Designing a minibinder against a RusA family endonuclease

The starting design is an 83-residue minibinder that lays its first strand alongside a strand of the target, a RusA family crossover junction endodeoxyribonuclease from Chloroflexota. All structures and binding effects here are model predictions, and experiments might show something different.

Target sequence: MRQSHKSSEYRIVIPGKAVSFRSPKSGGYKAMIQEVAKRIFVKPIIGDTVEVRLDYFHLSRRRMDMDNIAKCVLDALNGIAYADDRQVRLQAATAYSLASVVFVEQGVVDLIKPLAQYEEYLFIRIREVRSTI

Starting binder sequence: MKKRRKLVFVQAESDDVDPEEVAREIKAVFQEVTDDVEVKPVVPDEETGRVKDPDLTEEEKREIVERGGPPIPAFLVFLPVPE

The binder's Leu7, Phe9 and Gln11 form backbone hydrogen bonds with the target's Val102, Val104 and Gln106. On one side of this pairing, the binder's first helix lies against the target helix carrying Val109, Ile112 and Lys113. On the other, its second helix covers the target's Ser100, Val101 and Phe103.

Every mutation below is made in the binder, on the incumbent, meaning the best design so far. In the numbered paragraphs, residues up to 83 belong to the binder and those from 98 onward to the target.

1. Glu60, in the second helix, rests against the target's Val101, and the loop residue Gly68 just grazes Phe103. What follows from mutating glutamate 60 to phenylalanine and glycine 68 to tyrosine? Prediction: The design ranks lower than the start. The rings pack on Val101 and Phe103 respectively, but Leu7 loses both its Val101 contact and its backbone bond to Val102. Added bulk may disturb the strand pairing, though neither mutation can be singled out.

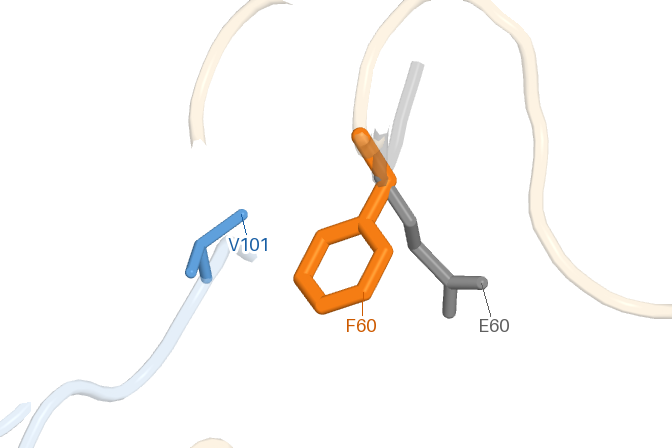
Glutamate 60 to phenylalanine beside Val101, with the old side chain gray, the new one orange and target residues blue. In every panel, a dashed line is a polar contact in that particular model; the text follows the consensus of the predictions, so the two can differ.

2. Ala12, just past the first strand, lies at the very edge of contact with the target's Gln106. How does alanine 12 to tyrosine fare? Prediction: It comes out behind. Tyr12 packs on Gln106, but Val10, Glu13 and Val22 stop doing so, and Glu13 ends up near the like-charged Glu105. The ring seems to displace existing partners.

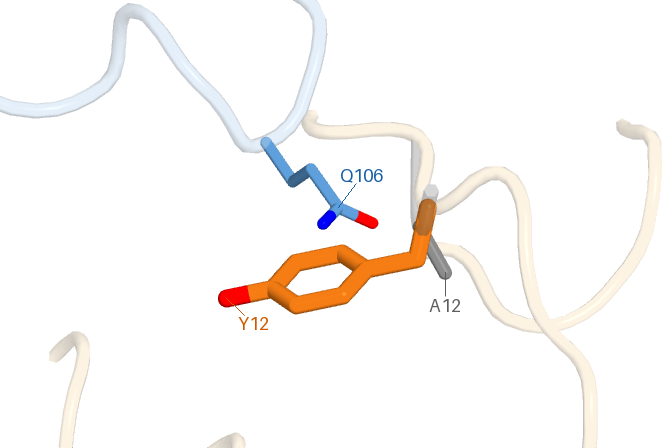
Alanine 12 to tyrosine, shown with the target's Gln106.

3. Leu7 packs on the target's Val101 and pairs its backbone with Val102. What does leucine 7 to glutamate do? Prediction: The modelled interaction gets weaker. Glu7 keeps no lasting contact, and Glu63 and Arg67 lose their hydrogen bonds to the Val101 backbone. A charged side chain is probably a poor neighbor for this nonpolar valine.

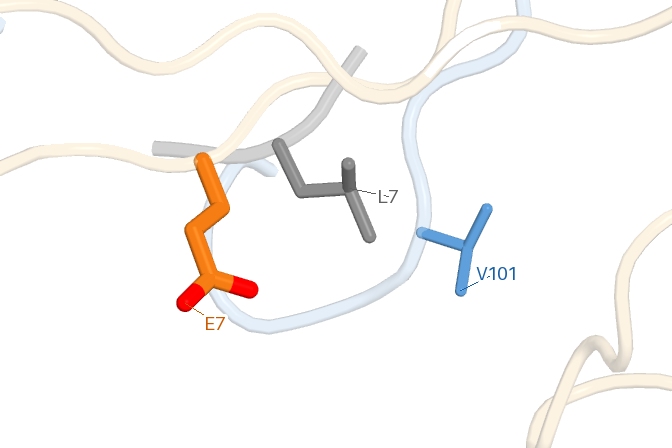
Leucine 7 to glutamate, shown with the target's Val101.

4. From the second helix, Glu63 touches the target's Ser100 and Val101 and hydrogen-bonds to the Val101 backbone. Where does glutamate 63 to tyrosine rank? Prediction: Below the incumbent. Tyr63 retains only the packing on Val101, and Leu7 comes away from the target. Glutamate's carboxylate can accept a hydrogen bond from an exposed backbone NH, a role the ring apparently cannot fill here.

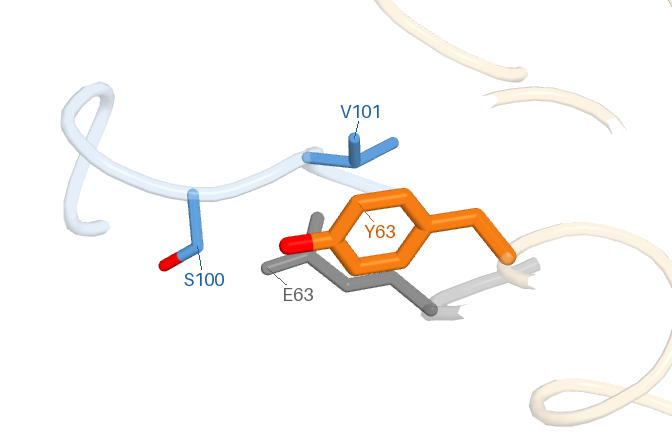
Glutamate 63 to tyrosine, shown with the target's Ser100 and Val101.

5. Ile26, in the first helix, sits against the target's Val109. What is the effect of isoleucine 26 to glutamine? Prediction: The design scores below the incumbent. Gln26 contacts Gln106 instead of Val109, while Val22, Glu32 and Val33 each lose some packing. A polar amide likely seats this helix less well than a hydrocarbon side chain does.

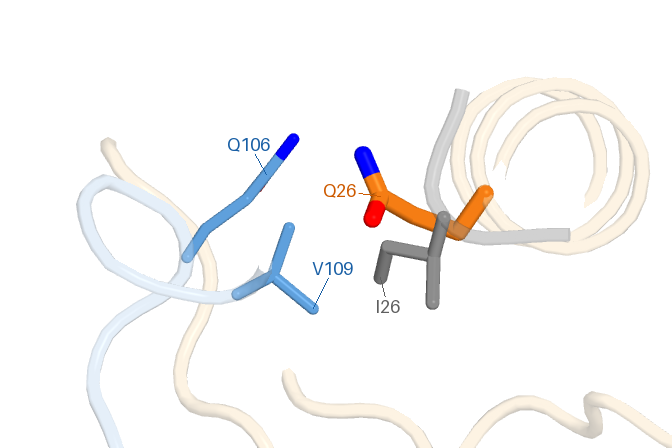
Isoleucine 26 to glutamine, shown with the target's Gln106 and Val109.

6. One turn along, Val29 touches the target's Lys113. How does valine 29 to leucine compare? Prediction: It ranks about level, and the incumbent stays. Leu29 also reaches Val109 and Asp110, while Leu7 loses its backbone bond to Val102. Touching more of the target does not by itself improve a design.

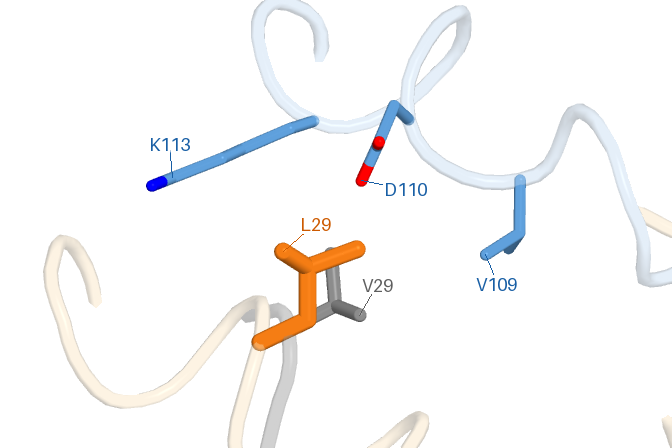
Valine 29 to leucine, shown with the target's Val109, Asp110 and Lys113.

7. Leu7 meets the target's Val101 and Val102, and Glu25 in the first helix hydrogen-bonds to Gln106. What happens with leucine 7 to alanine plus glutamate 25 to phenylalanine? Prediction: The pair comes out behind. Phe25 trades the hydrogen bond for packing on Gln106 and Val109, and Ala7 has no stable contact. Alanine may be too short to cover Val101, but either mutation could be responsible.

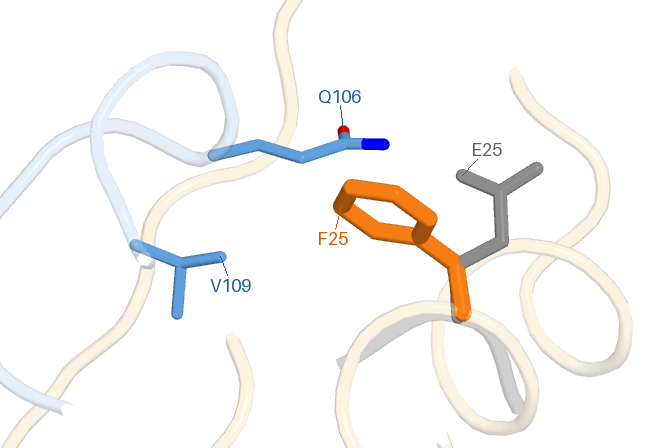
Glutamate 25 to phenylalanine, shown with the target's Gln106 and Val109.

8. The loop residue Glu13 packs on the target's Gln106 and hydrogen-bonds to it through its own backbone. What comes of glutamate 13 to glutamine? Prediction: The ranking hardly moves, so Glu13 stays. Gln13 makes the same contacts, as one might expect of a backbone bond and a side chain of similar shape. The charge appears to matter little.

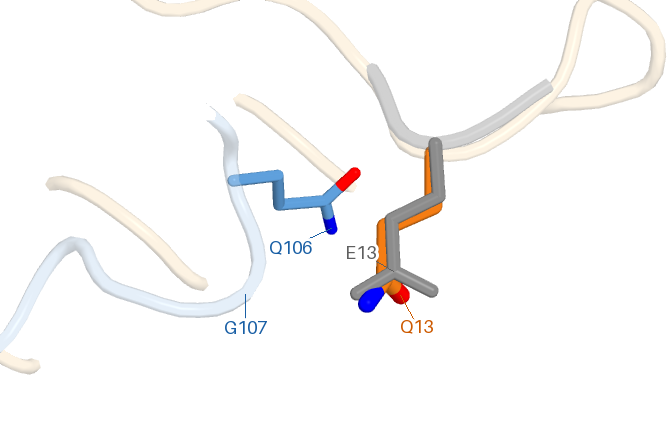
Glutamate 13 to glutamine, shown with the target's Gln106 and Gly107.

9. In the first strand, Lys6 packs on the target's Leu115 and hydrogen-bonds to the backbones of Leu115 and Tyr118, while Val8 touches Val102 and Ile112. How do lysine 6 to arginine and valine 8 to isoleucine fare together? Prediction: The design comes out ahead and becomes the incumbent. Arg6 packs on Leu98 and Glu119 and bonds to the Glu119 backbone. Ile8 keeps valine's partners and adds Leu115, plausibly filling this hydrophobic patch better. The credit cannot be divided between them.

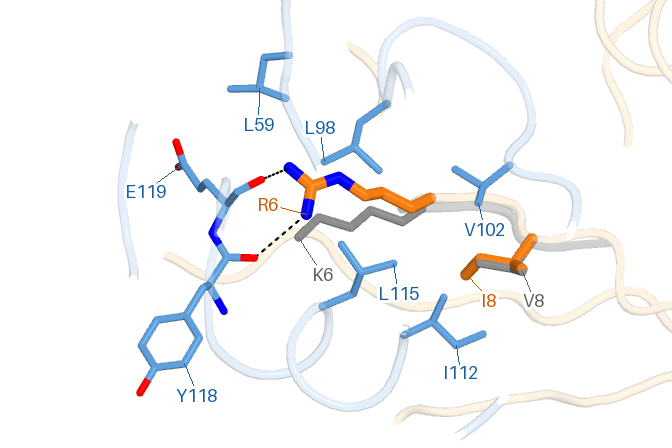
Lysine 6 to arginine and valine 8 to isoleucine, with target residues including Leu98, Val102, Ile112, Leu115 and Glu119.

10. Leu7 still rests on the target's Val101 and pairs with Val102. What does leucine 7 to tryptophan bring? Prediction: A weaker modelled interaction. Trp7 touches Val101 but loses the backbone bond, and packing by Val10, Ile26 and Val33 falls away too. Taken with the glutamate result, this suggests that the position needs the right size and shape as well as nonpolar character.

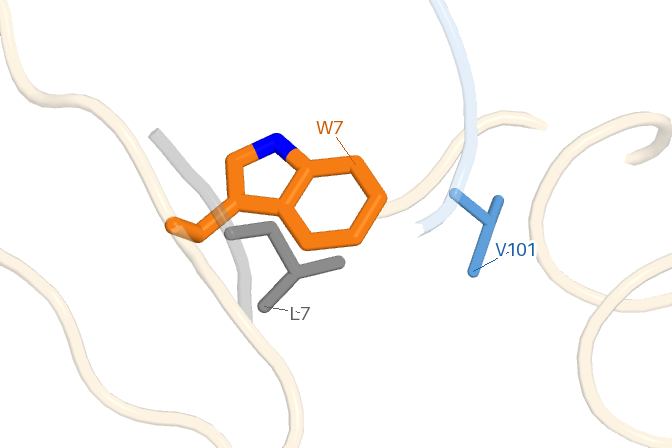
Leucine 7 to tryptophan, shown with the target's Val101.

11. Ile72 lies in a loop and has no lasting contact with the target. Does isoleucine 72 to valine matter? Prediction: The two designs score about alike, and the incumbent stands. Val72 also stays clear of the target. Ile64 gains packing on Phe103 and Arg67 loses its bond to Val101, with no evident net effect.

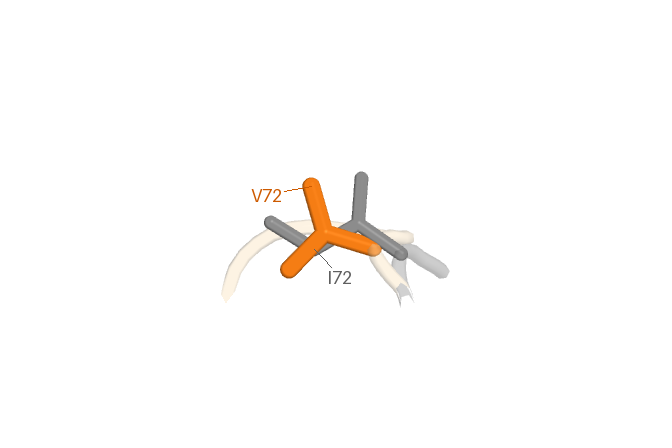
Isoleucine 72 to valine, with no target residue near enough to draw.

12. Lys3, near the binder's N-terminus, also lacks a regular partner on the target. Where does lysine 3 to histidine land? Prediction: Roughly even with the incumbent, so it is not kept. His3 finds no partner either, which is probably why the swap makes so little difference.

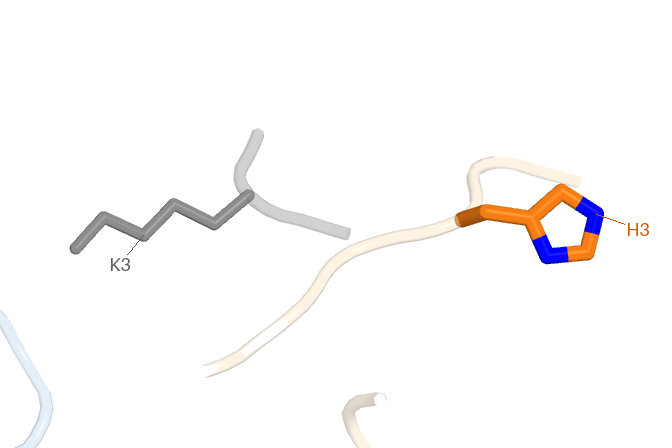
Lysine 3 to histidine, with the old binder laid onto the new pose and no target residue near enough to draw.

13. Arg6 packs on the target's Leu98 and Glu119 and bonds to the Glu119 backbone. What is the result of arginine 6 to histidine? Prediction: The design ranks higher and takes over as incumbent. His6 gives up Glu119 and packs on Leu98 and Leu115. Val29 gains Asp110, though Ile8, Val10 and Ile26 each lose some packing. A compact ring may suit the two leucines better than a long, charged side chain.

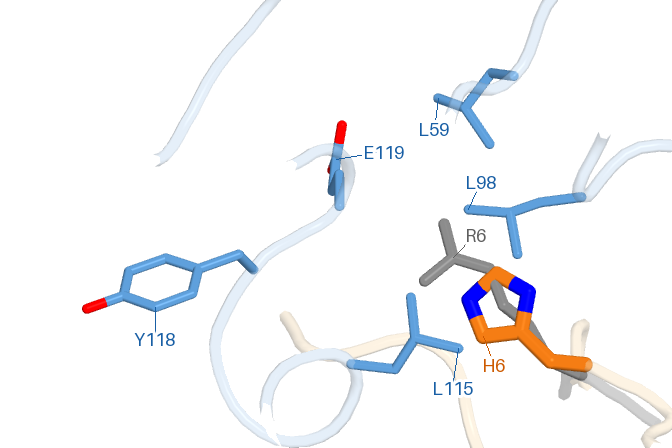
Arginine 6 to histidine, with target residues including Leu98, Leu115 and Glu119.

14. Val29 now touches the target's Val109, Asp110 and Lys113. How does valine 29 to phenylalanine score? Prediction: About the same, leaving the incumbent in place. Phe29 meets the same residues, while elsewhere some packing is gained and some hydrogen bonding lost. As with leucine, this spot seems to have room for extra bulk without rewarding it.

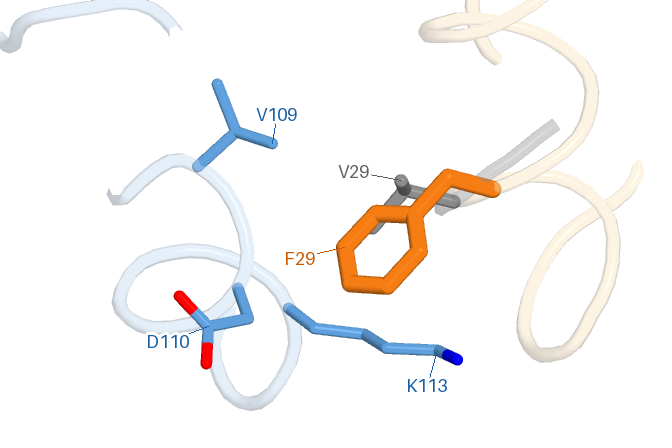
Valine 29 to phenylalanine, shown with the target's Val109, Asp110 and Lys113.

15. His6 lies against the target's Leu98 and Leu115, and Leu7 against Val101, with its backbone bonded to Val102. What follows from histidine 6 to tyrosine with leucine 7 to phenylalanine? Prediction: The design falls far behind. Both new residues keep those contacts, while Val22, Val29 and Glu60 lose packing. Adjacent larger rings might shift the binder's seating, but the contacts explain neither the size of the drop nor which mutation causes it.

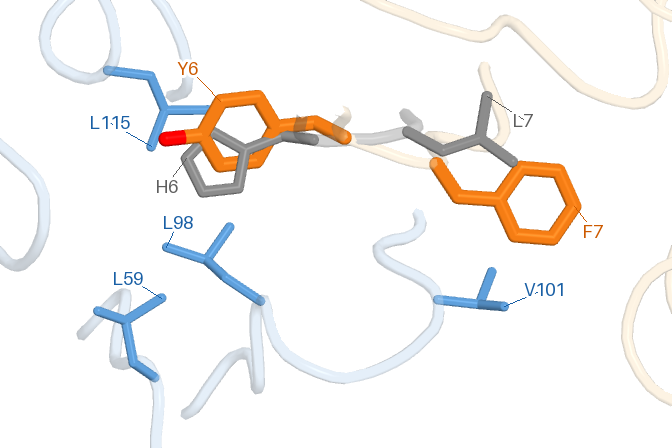
Histidine 6 to tyrosine and leucine 7 to phenylalanine, with target residues including Leu98, Val101 and Leu115.

16. Ile8 packs on the target's Val102 and Ile112, and Ala12 only brushes Gln106. How do isoleucine 8 to valine and alanine 12 to proline compare with the incumbent? Prediction: They score below it. Val8 keeps Ile112 but loses Val102, Pro12 remains marginal, and Val10 and Val29 leave Val109. The smaller valine may underfill its patch, or proline may constrain the turn out of the strand; this design cannot tell them apart.

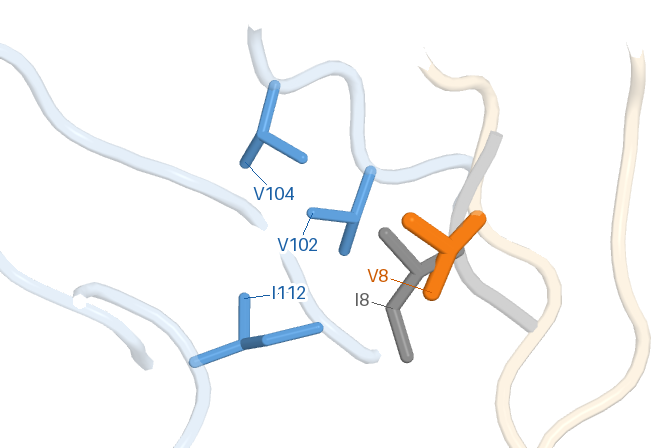
Isoleucine 8 to valine, shown with the target's Val102, Val104 and Ile112.

17. Val43 sits in a loop without any consistent target contact. What does valine 43 to proline do? Prediction: The modelled interaction weakens. Pro43 makes no contact either, while Glu25 loses its bond to Gln106 and Val29 leaves Asp110. Proline restricts the backbone, so an indirect effect is possible, but the contacts give no clear explanation.

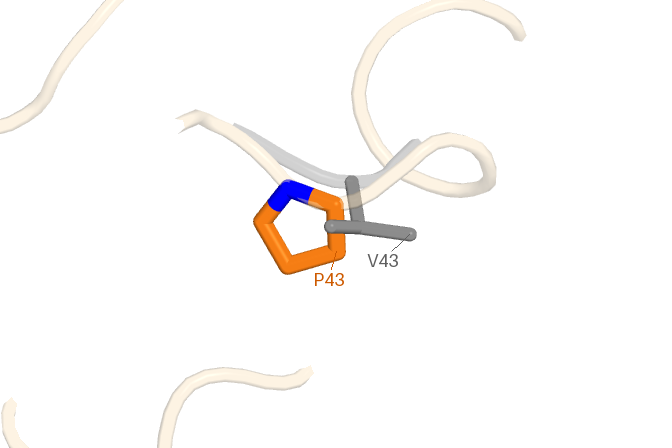
Valine 43 to proline, with no target residue near enough to draw.

18. Glu60 packs on the target's Val101. How does glutamate 60 to tyrosine fare on its own? Prediction: It ranks far lower. Tyr60 still touches Val101, but Leu7 loses its backbone bond to Val102, and Glu63 loses both Ser100 and its bond to Val101, despite gains farther along the strand. The same Leu7 bond vanished in the design with Phe60, suggesting that a ring here crowds this end of the interface.

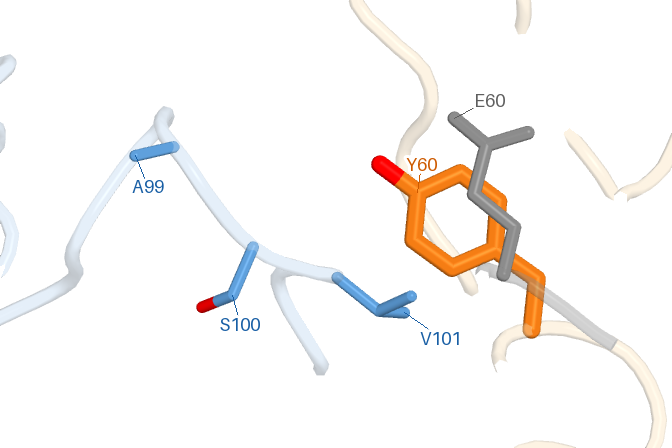
Glutamate 60 to tyrosine, shown with the target's Ala99, Ser100 and Val101.

19. Glu46 is a loop residue with no lasting hold on the target. What is the effect of glutamate 46 to proline? Prediction: The design scores above the incumbent and replaces it. Pro46 stays off the target, but Val10 regains Val104 and Ile26 regains Val109, while Glu25, Val29 and Thr34 each lose a contact. Proline may steady the loop in a useful shape, though the contacts do not establish why it helps here and hurts at position 43.

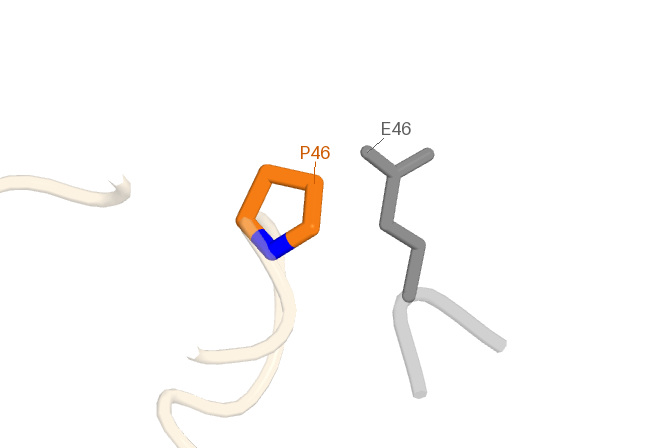
Glutamate 46 to proline, with the old binder laid onto the new pose and no target residue near enough to draw.

This last design is the best overall. It differs from the start by lysine 6 to histidine, valine 8 to isoleucine and glutamate 46 to proline. It comes out far ahead of the start in the prediction, and its interface is modelled with confidence.

Final binder sequence: MKKRRHLIFVQAESDDVDPEEVAREIKAVFQEVTDDVEVKPVVPDPETGRVKDPDLTEEEKREIVERGGPPIPAFLVFLPVPE

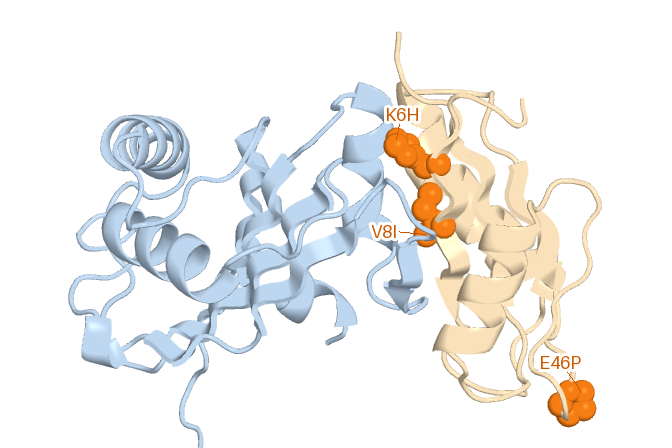
The whole final complex, with the target pale blue, the binder pale orange and the side chains that differ from the start as orange spheres.

The predictions favor a binder whose Leu7, Phe9 and Gln11 pair their backbones with the target's Val102, Val104 and Gln106, with well-fitted side chains on both faces of that strand. On one face, histidine at binder position 6 suits the target's Leu98 and Leu115, and isoleucine at 8 covers Val102, Ile112 and Leu115, although its benefit is never tested alone. On the other, leucine at 7 is preferred against the target's Val101 over charged or bulky replacements.

In the binder's first helix, the predictions favor a nonpolar Ile26 against the target's Val109, while position 29 accepts valine, leucine or phenylalanine. Phe30 packing on the target's Ile112 and Glu32 forming a salt bridge with Lys113 complete this side, though neither is varied. In the second helix, glutamates at 60 and 63 are favored beside the target's Val101, with Glu63 bonding to its backbone.

Designs rank lower with aromatic rings at binder positions 7, 12, 60 or 63, glutamate at 7, glutamine at 26 or proline at 43, while proline at 46 is favored. Above all, the predictions argue against adding bulk that costs the strand pairing or the contacts around the target's Val101 and Gln106.